The target is an ArsR-type helix-turn-helix domain protein from Pseudomonadota. Its binding site spans helices, strands and loops, mixing charged side chains with hydrophobic patches.

Target sequence: MVKKKAAAGKACSMLKTLANEDRLMILCQLVEGEKNVSELEQLLGIRQPTLSQQLSVLREEELVSTKRVGKYIYYKLASREVVQIIGTLFALYCQDENALIVQQKNSSSAGLADTDSNQPDLEKQD

Starting antibody Fv: VH: QVQLVQSGAEVKKPGASVKVSCKAFGYTSSVDSVHWVRQAPGQGLEWVGWIHLEDGETNYAQKFQGRVTMTRDTSISTAYMELSRLRSDDTAVYYCARSVGRSAVLKIWGQGTMVTVSS VL: DIQMTQSPSSVSASVGDRVTIACRASESIDFRLNWYQQRPGKAPQLLIYASVILKSGVPSRFSGSGSGTDFTLTINSLQPEDFATYYCQQSWSPPFTFGGGTKLEIK

Folding the sequences together gives this model.
């Protein structure tokens, strides 16, 4: 039956779209909630025009959708499958010591990057 | 990493107002939101409202509309919640919590501020 | 407002057990469901967001599933440190309501 071939084609197309570091980081941000381009640029440090190009790829592949809020265009996730794939990737790669996707902005965004050793009562977070 | 530190416990009489502060230490982002969640003794969690730090936009649960005001002072990385016309059933621990952007995924929580309202 | 119904309200279980906690939304919230753990006297802590994604540092014995209106939190091989109250919360639209909580007691 051709149903398994069609499913494999759909899965393969999805995986090809996800095979890009910038697109993965964008999707990780959108899992938590919708964001406009300025917010994504600030959070991820991806320069224009690259950020807009990657968002266009994600939108064309229907992994994200847009809505207008005032003068801004907001991007949101449009694929349940991507949420589960991102969850699996986090489980495999982004535990405490390997949370690089979430932590990419440490060196570029703040002079007071996390100060894990400050207080005896502090929870260590990454 | 961000740490949220809240102002100390408050004891108030019915009819008074309380203002709780929530200061962020460490990395901060202007696109984040601060949420306020309260918990009466022995009870569950109740969402009070949120403020988006960049533009100051707020949204409050209907139960608190007209009695709560949320503000922020970005120059000192501090958000505030003021609750007026207090009554005894406002007795609760008030938490601030931070989310990325306009999401409600509450990733980082303050230690909580006990507000006791007694006649 | 979206009501979140959480069950059971309490459960007692032994170390090593598998425990499942249910959360139901009064309307579809897609995958925008989060789980929090609150130990006695402490602030809540995020365990799971987007129904299935473990926050960094959360042990793999925790898992989430579901979409739409019906969601579950599963704890495999329960440990003594899992004694806590667990809350679901929808992050779909304000007001961002919580479930009533499930108190997990370990024998």
């Amino acid at each position: 039956m051709v149903k398994k071939k069609a499913a494999a084609g759909k899965a393969c197309s999805m995986l090809k779209t996800l095979a890009n570091e910038d697109r993965l980081m964008i999707l990780c941000q959108l899992v938590e909630g919708e964001k406009n381009v300025s917010e994504l640029e600030q959070l991820l440090g991806i320069r224009q025009p690259t950020l807009s190009q990657q968002l266009s790829v994600l939108r064309e592949e229907e992994l994200v959708s847009t809505k207008r809020v005032g003068k801004y265009i907001y991007y949101k996730l449009a694929s349940r499958e991507v949420v589960q794939i991102i969850g699996t990737l986090f489980a495999l790669y982004c535990q405490d010591e390997n949370a690089l996707i979430v932590q990419q902005k440490n060196s570029s965004s703040a002079g007071l990057a996390d100060t894990d050793s400050n207080q005896p009562d502090l929870e260590k977070q990454d | 990493q961000v740490q949220l530190v809240q102002s100390g416990a408050e004891v108030k009489k019915p009819g008074a107002s309380v203002k709780v502060s929530c200061k962020a230490f460490g990395y901060t982002s202007s696109v984040d939101s601060v949420h306020w969640v309260r918990q009466a003794p022995g009870q569950g969690l109740e969402w009070v409202g949120w403020i988006h730090l960049e533009d100051g936009e707020t949204n409050y649960a209907q139960k608190f509309q007209g009695r709560v005001t949320m503000t922020r002072d970005t120059s000192i990385s501090t958000a505030y919640m003021e609750l007026s016309r207090l009554r005894s059933d406002d007795t609760a621990v008030y938490y601030c919590a931070r989310s990325v952007g306009r999401s409600a995924v509450l990733k980082i929580w303050g230690q909580g501020t006990m507000v006791t309202v007694s006649s | 407002d979206i009501q979140m119904t959480q069950s059971p309200s309490s459960v007692s279980a032994s170390v090593g057990d598998r425990v499942t906690i249910a959360c139901r939304a009064s309307e579809s919230i897609d995958f925008r469901l989060n789980w929090y753990q609150q130990r006695p006297g402490k602030a809540p802590q995020l365990l799971i967001y987007a129904s299935v994604i473990l926050k960094s540092g959360v042990p793999s014995r925790f898992s989430g599933s579901g979409s739409g209106t019906d969601f579950t939190l599963t704890i495999n091989s329960l440990q003594p440190e899992d004694f806590a109250t667990y809350y679901c919360q929808q992050s779909w639209s304000p007001p961002f309501t919580f479930g009533g909580g499930t108190k997990l007691e370990i024998k």

All structures and binding outcomes here are computed, not measured. Numbering is sequential along each chain, and antibody residues are labelled heavy or light.

## Trial 1: Two serines and a phenylalanine

What's the predicted outcome of heavy S103→Y with light F31→G and S56→D?

Result: A large reduction in binding. Originally, heavy S103 hydrogen-bonds to target E32's backbone, and light F31 rests against target L77 and V83. The variant cannot be placed reliably, so losing that ring is only one possible cause.

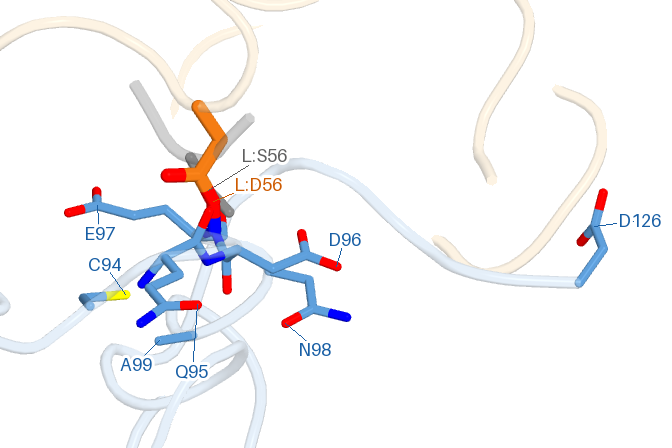
Light S56→D near target C94, Q95 and D96, with the old side chain gray, the new orange and the target blue. Each close-up shows one of several predicted models, with close polar atoms joined by dashes; some don't hold up in repeat predictions, and the text doesn't count them.

## Trial 2: Isoleucines and a tyrosine

Could heavy V100→I with light R32→Y and V52→I cost the binder some grip?

Result: No, the predicted grip stays about the same. The isoleucines add packing against target K35, V83 and Q84, while light Y32 loses the arginine's hydrogen bond to target V31's backbone. Gains and losses may cancel.

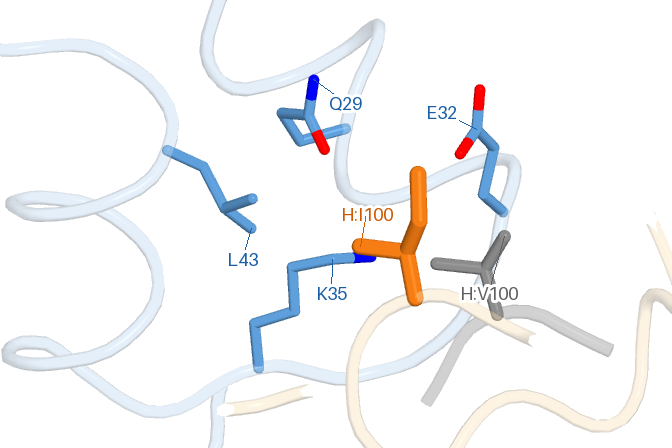
Heavy V100→I near target K35 and L43.

## Trial 3: Three loops

Are heavy S30→P and H52→Y with light I53→V likely to hurt the interaction?

Result: No, they are predicted to help, and this becomes the current lead. Heavy Y52 packs against and hydrogen-bonds to target E39, which the histidine only grazed. The binder also shifts, separating heavy E54 from the like-charged target E39. These gains may outweigh heavy S30's lost hydrogen bond to target Q42 and light V53's smaller footprint.

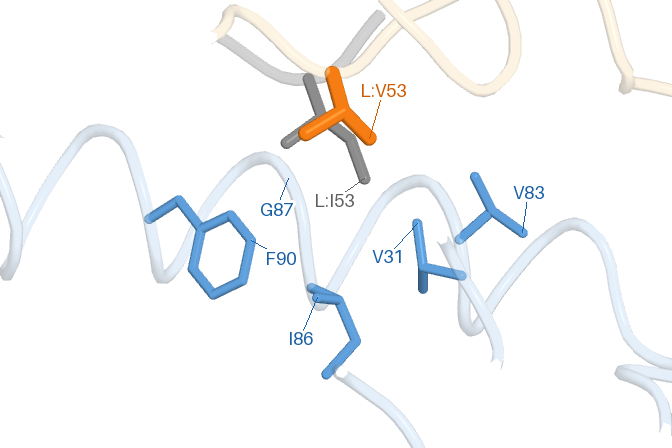
Light I53→V among target V31, V83, I86, G87 and F90.

## Trial 4: Hydroxyls and a charge

With heavy Y52→F plus light F31→Y and V53→E, would we expect a stronger or weaker binder?

Result: Much weaker in the prediction, with no dependable pose. Heavy F52 lacks the hydroxyl for bonding to target E39, and light E53 brings charge to a position facing target G87 and F90. Either could hurt, as could the added hydroxyl on light Y31.

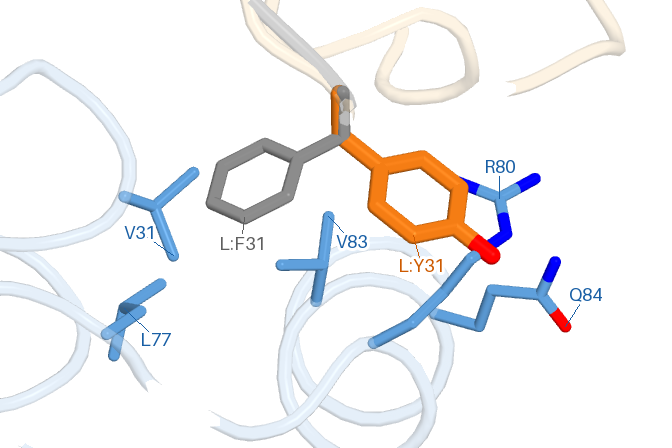
Light F31→Y, overlaid on the earlier pose, near target L77 and V83.

## Trial 5: Aromatic swaps

What happens to modelled binding with heavy Y27→F and Y52→W plus light V53→I?

Result: It falls. Heavy W52 still lies against target E39 but loses the hydrogen bond, a plausible cause. Light I53 regains contact with target V31 and I86, while heavy position 27 has no consistent contact either way.

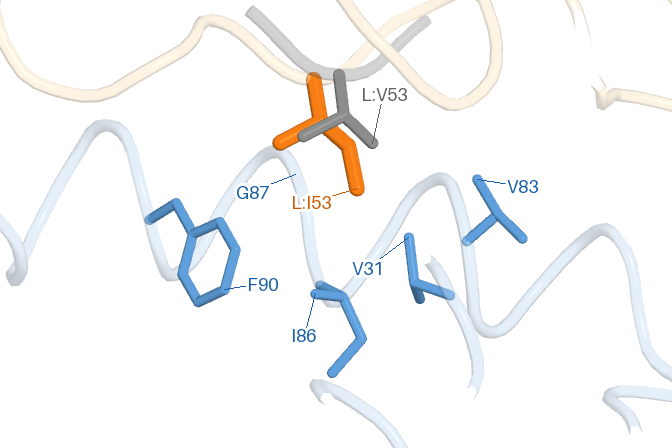
Light V53→I beside target V31, I86, G87 and F90.

## Trial 6: Trading arginine and lysine

Could heavy R102→K, S103→G and K107→R loosen the binder's hold?

Result: Yes, the predicted hold loosens. Heavy R102 forms a salt bridge with target E39 and a hydrogen bond with target Y74, whereas lysine only brushes them. Heavy G103 gives up the bond to target E32's backbone. Heavy R107 adds a salt bridge to target E97, apparently too little compensation.

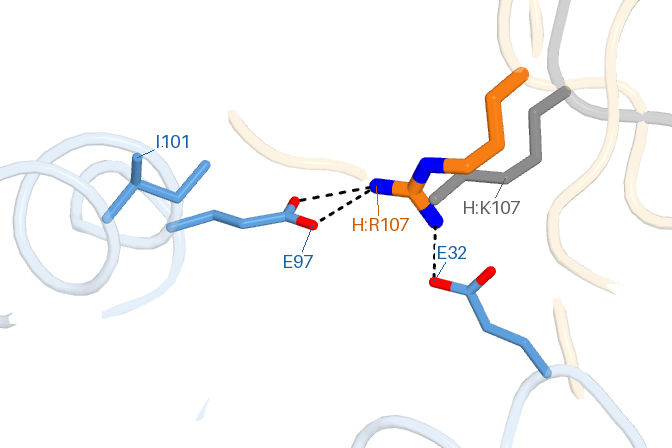
Heavy K107→R near target E32 and E97.

## Trial 7: Along the light chain

Are light F31→M, Y49→R and K55→L likely to harm binding?

Result: Yes, the predicted harm is large. The rings of light F31 and Y49 cover target L77, V83, V31 and E32, and flexible replacements may fit that surface poorly. Without a trustworthy pose, the cause stays uncertain.

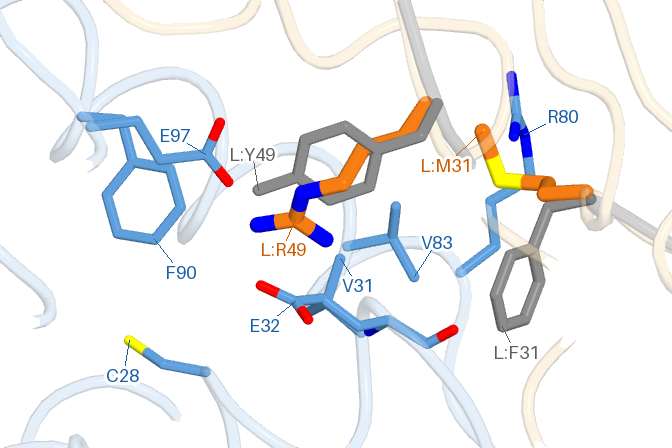
Light Y49→R and F31→M, overlaid on the earlier pose, near target V31, E32 and V83.

## Trial 8: Size and polarity

Would heavy V31→W with light V52→D and S56→N make a stronger or weaker binder?

Result: A far weaker one is predicted. Heavy V31 nestles against target E39, Q42 and L43, where tryptophan may be too bulky. Light D52 puts a charge where valine met target Q84. Neither explanation can be checked, because the variant's placement is unclear.

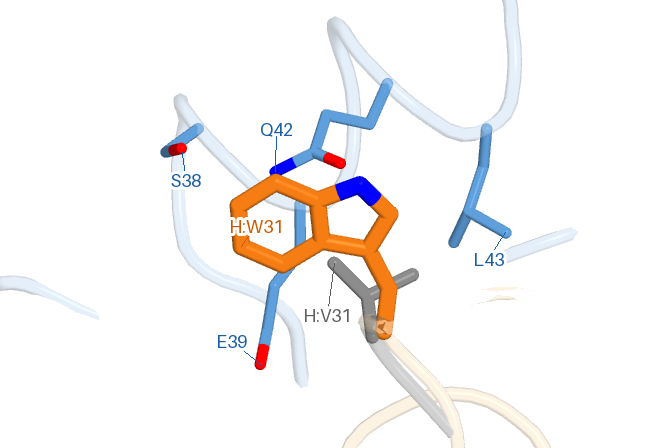
Heavy V31→W, overlaid on the earlier pose, near target E39, Q42 and L43.

## Trial 9: Tryptophan to glutamate

What's the computed effect of light W92→E?

Result: An improvement, so it joins the current lead. Tryptophan hardly reaches target K76, while glutamate forms a salt bridge with it, the likely source of the gain. Light R32 also moves its backbone bonding from target L30 and V31 to L77, approaching the like-charged K76.

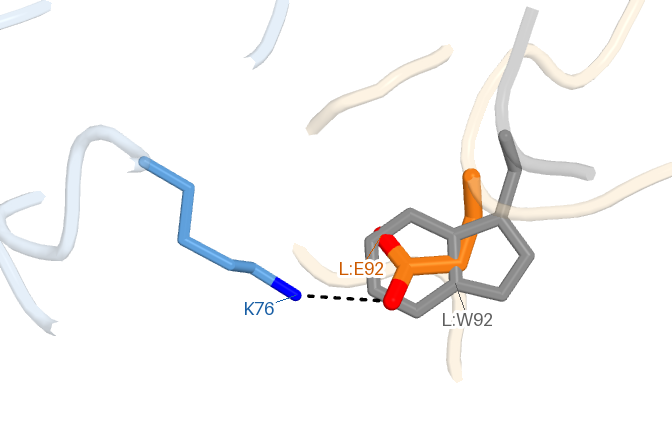
Light W92→E beside target K76.

## Trial 10: Arginine to leucine

Could heavy R102→L cost some grip?

Result: Yes, the predicted grip loosens sharply. Leucine packs against target V69 and Y74 but offers neither the salt bridge to E39 nor the hydrogen bond to Y74. This spot seems to need arginine's polar tip.

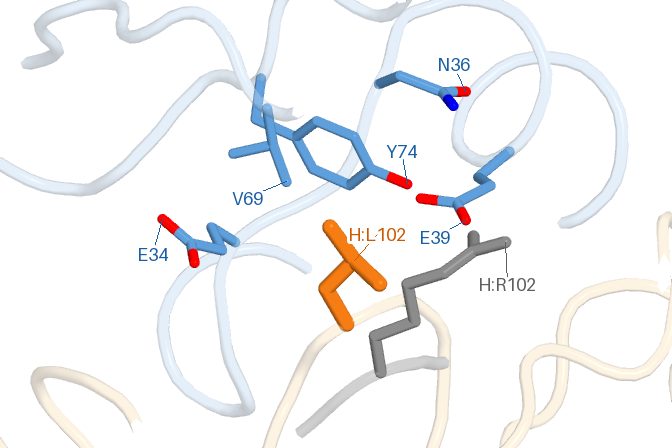
Heavy R102→L near target E39, V69 and Y74.

## Trial 11: Valine to threonine

Is heavy V100→T likely to hurt the interaction?

Result: No, predicted binding stays about level, and the current lead stands. Threonine keeps valine's contact with target L43 and adds hydrogen bonds to target E32 and K35. These may merely repay the cost of stripping water from the polar groups.

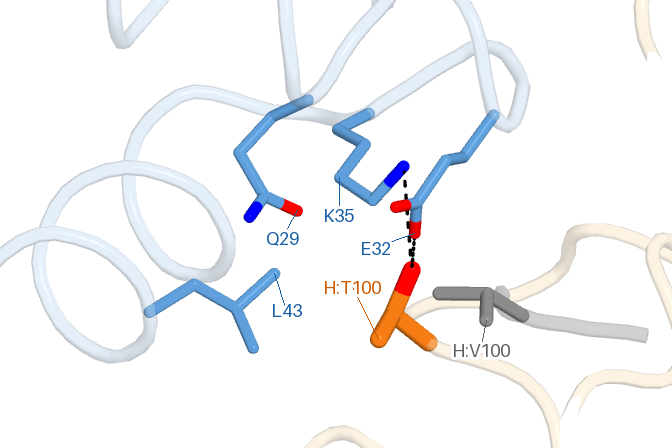
Heavy V100→T near target E32, K35 and L43.

## Trial 12: Valine to isoleucine

Would light V52→I give a stronger or weaker binder?

Result: Neither; the prediction is comparable, and valine stays. Both side chains lean on target V83 and Q84, so the extra carbon finds no new partner.

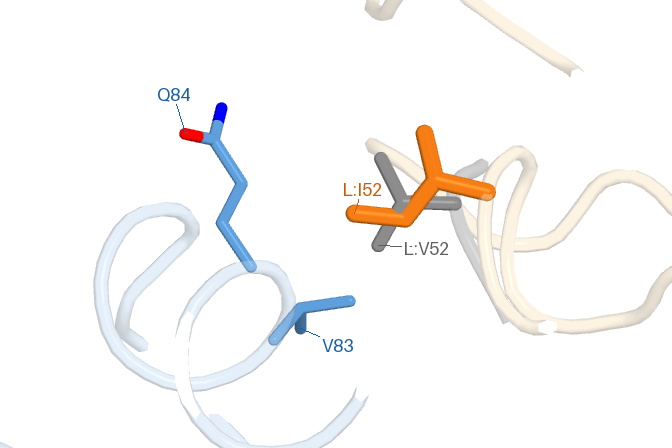
Light V52→I against target V83 and Q84.

## Trial 13: Related side chains

What's the predicted outcome of heavy V31→L and R102→K with light V52→I?

Result: Reduced binding. Heavy L31 loses contact with target L43, and heavy K102 loses the bonds to target E39 and Y74. Light I52 made little difference alone, which points toward the heavy changes.

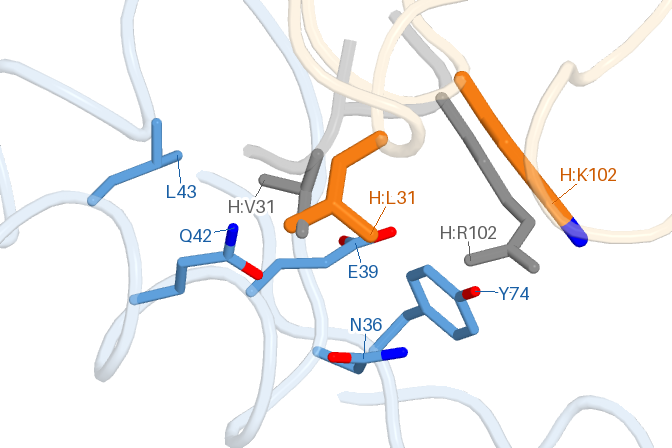
Heavy V31→L and R102→K near target E39, Q42, L43 and Y74.

## Trial 14: Small residues in CDR-H3

Could heavy V100→T, S103→T and A104→G weaken the grip?

Result: No, the predicted grip tightens, making this the current lead. Heavy T100 again bonds to target E32 and K35. Heavy T103 trades a backbone hydrogen bond for packing against target E32 and G33, and light R32 moves away from target K76. Heavy G104 has no consistent contact but may help the loop settle. Since heavy T100 alone was neutral, the gain seems to need at least one of its companions.

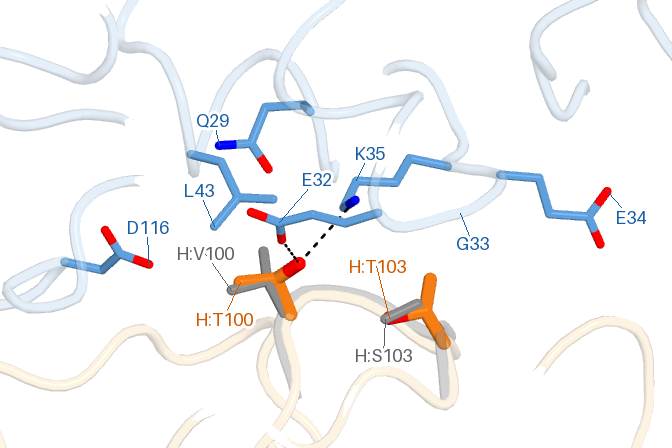
Heavy V100→T and S103→T near target E32, G33, K35 and L43.

## What the target wants

The best design comes from trial 14 and is predicted to bind far better than the start. It carries heavy S30→P, H52→Y, V100→T, S103→T and A104→G, plus light I53→V and W92→E.

Final sequence: VH: QVQLVQSGAEVKKPGASVKVSCKAFGYTSPVDSVHWVRQAPGQGLEWVGWIYLEDGETNYAQKFQGRVTMTRDTSISTAYMELSRLRSDDTAVYYCARSTGRTGVLKIWGQGTMVTVSS VL: DIQMTQSPSSVSASVGDRVTIACRASESIDFRLNWYQQRPGKAPQLLIYASVVLKSGVPSRFSGSGSGTDFTLTINSLQPEDFATYYCQQSESPPFTFGGGTKLEIK

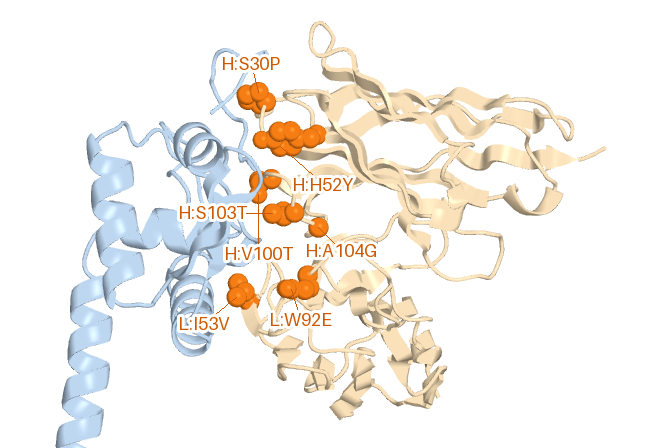
The final complex, with the target pale blue, the binder pale orange and changed side chains as orange spheres.

The predictions favor polar partners for the target's glutamates: heavy R102 and Y52 for E39, and heavy K107 with threonines at heavy 100 and 103 for E32. They also favor glutamate at light 92, although its salt bridge to target K76 is not among the final model's main contacts.

Packing supplies much of the rest. Compact heavy V31 meets target L43, while aromatic light F31 and Y49 and small hydrophobic light V52 and V53 cover the patch around target V31, L77, V83 and F90. Nearby, light D30 pairs with target R80.

The clearest change to avoid is replacing heavy R102. Altering those light-chain rings, enlarging heavy V31 or putting acids at light 52 or 53 also looks risky, though each was tested only alongside other changes.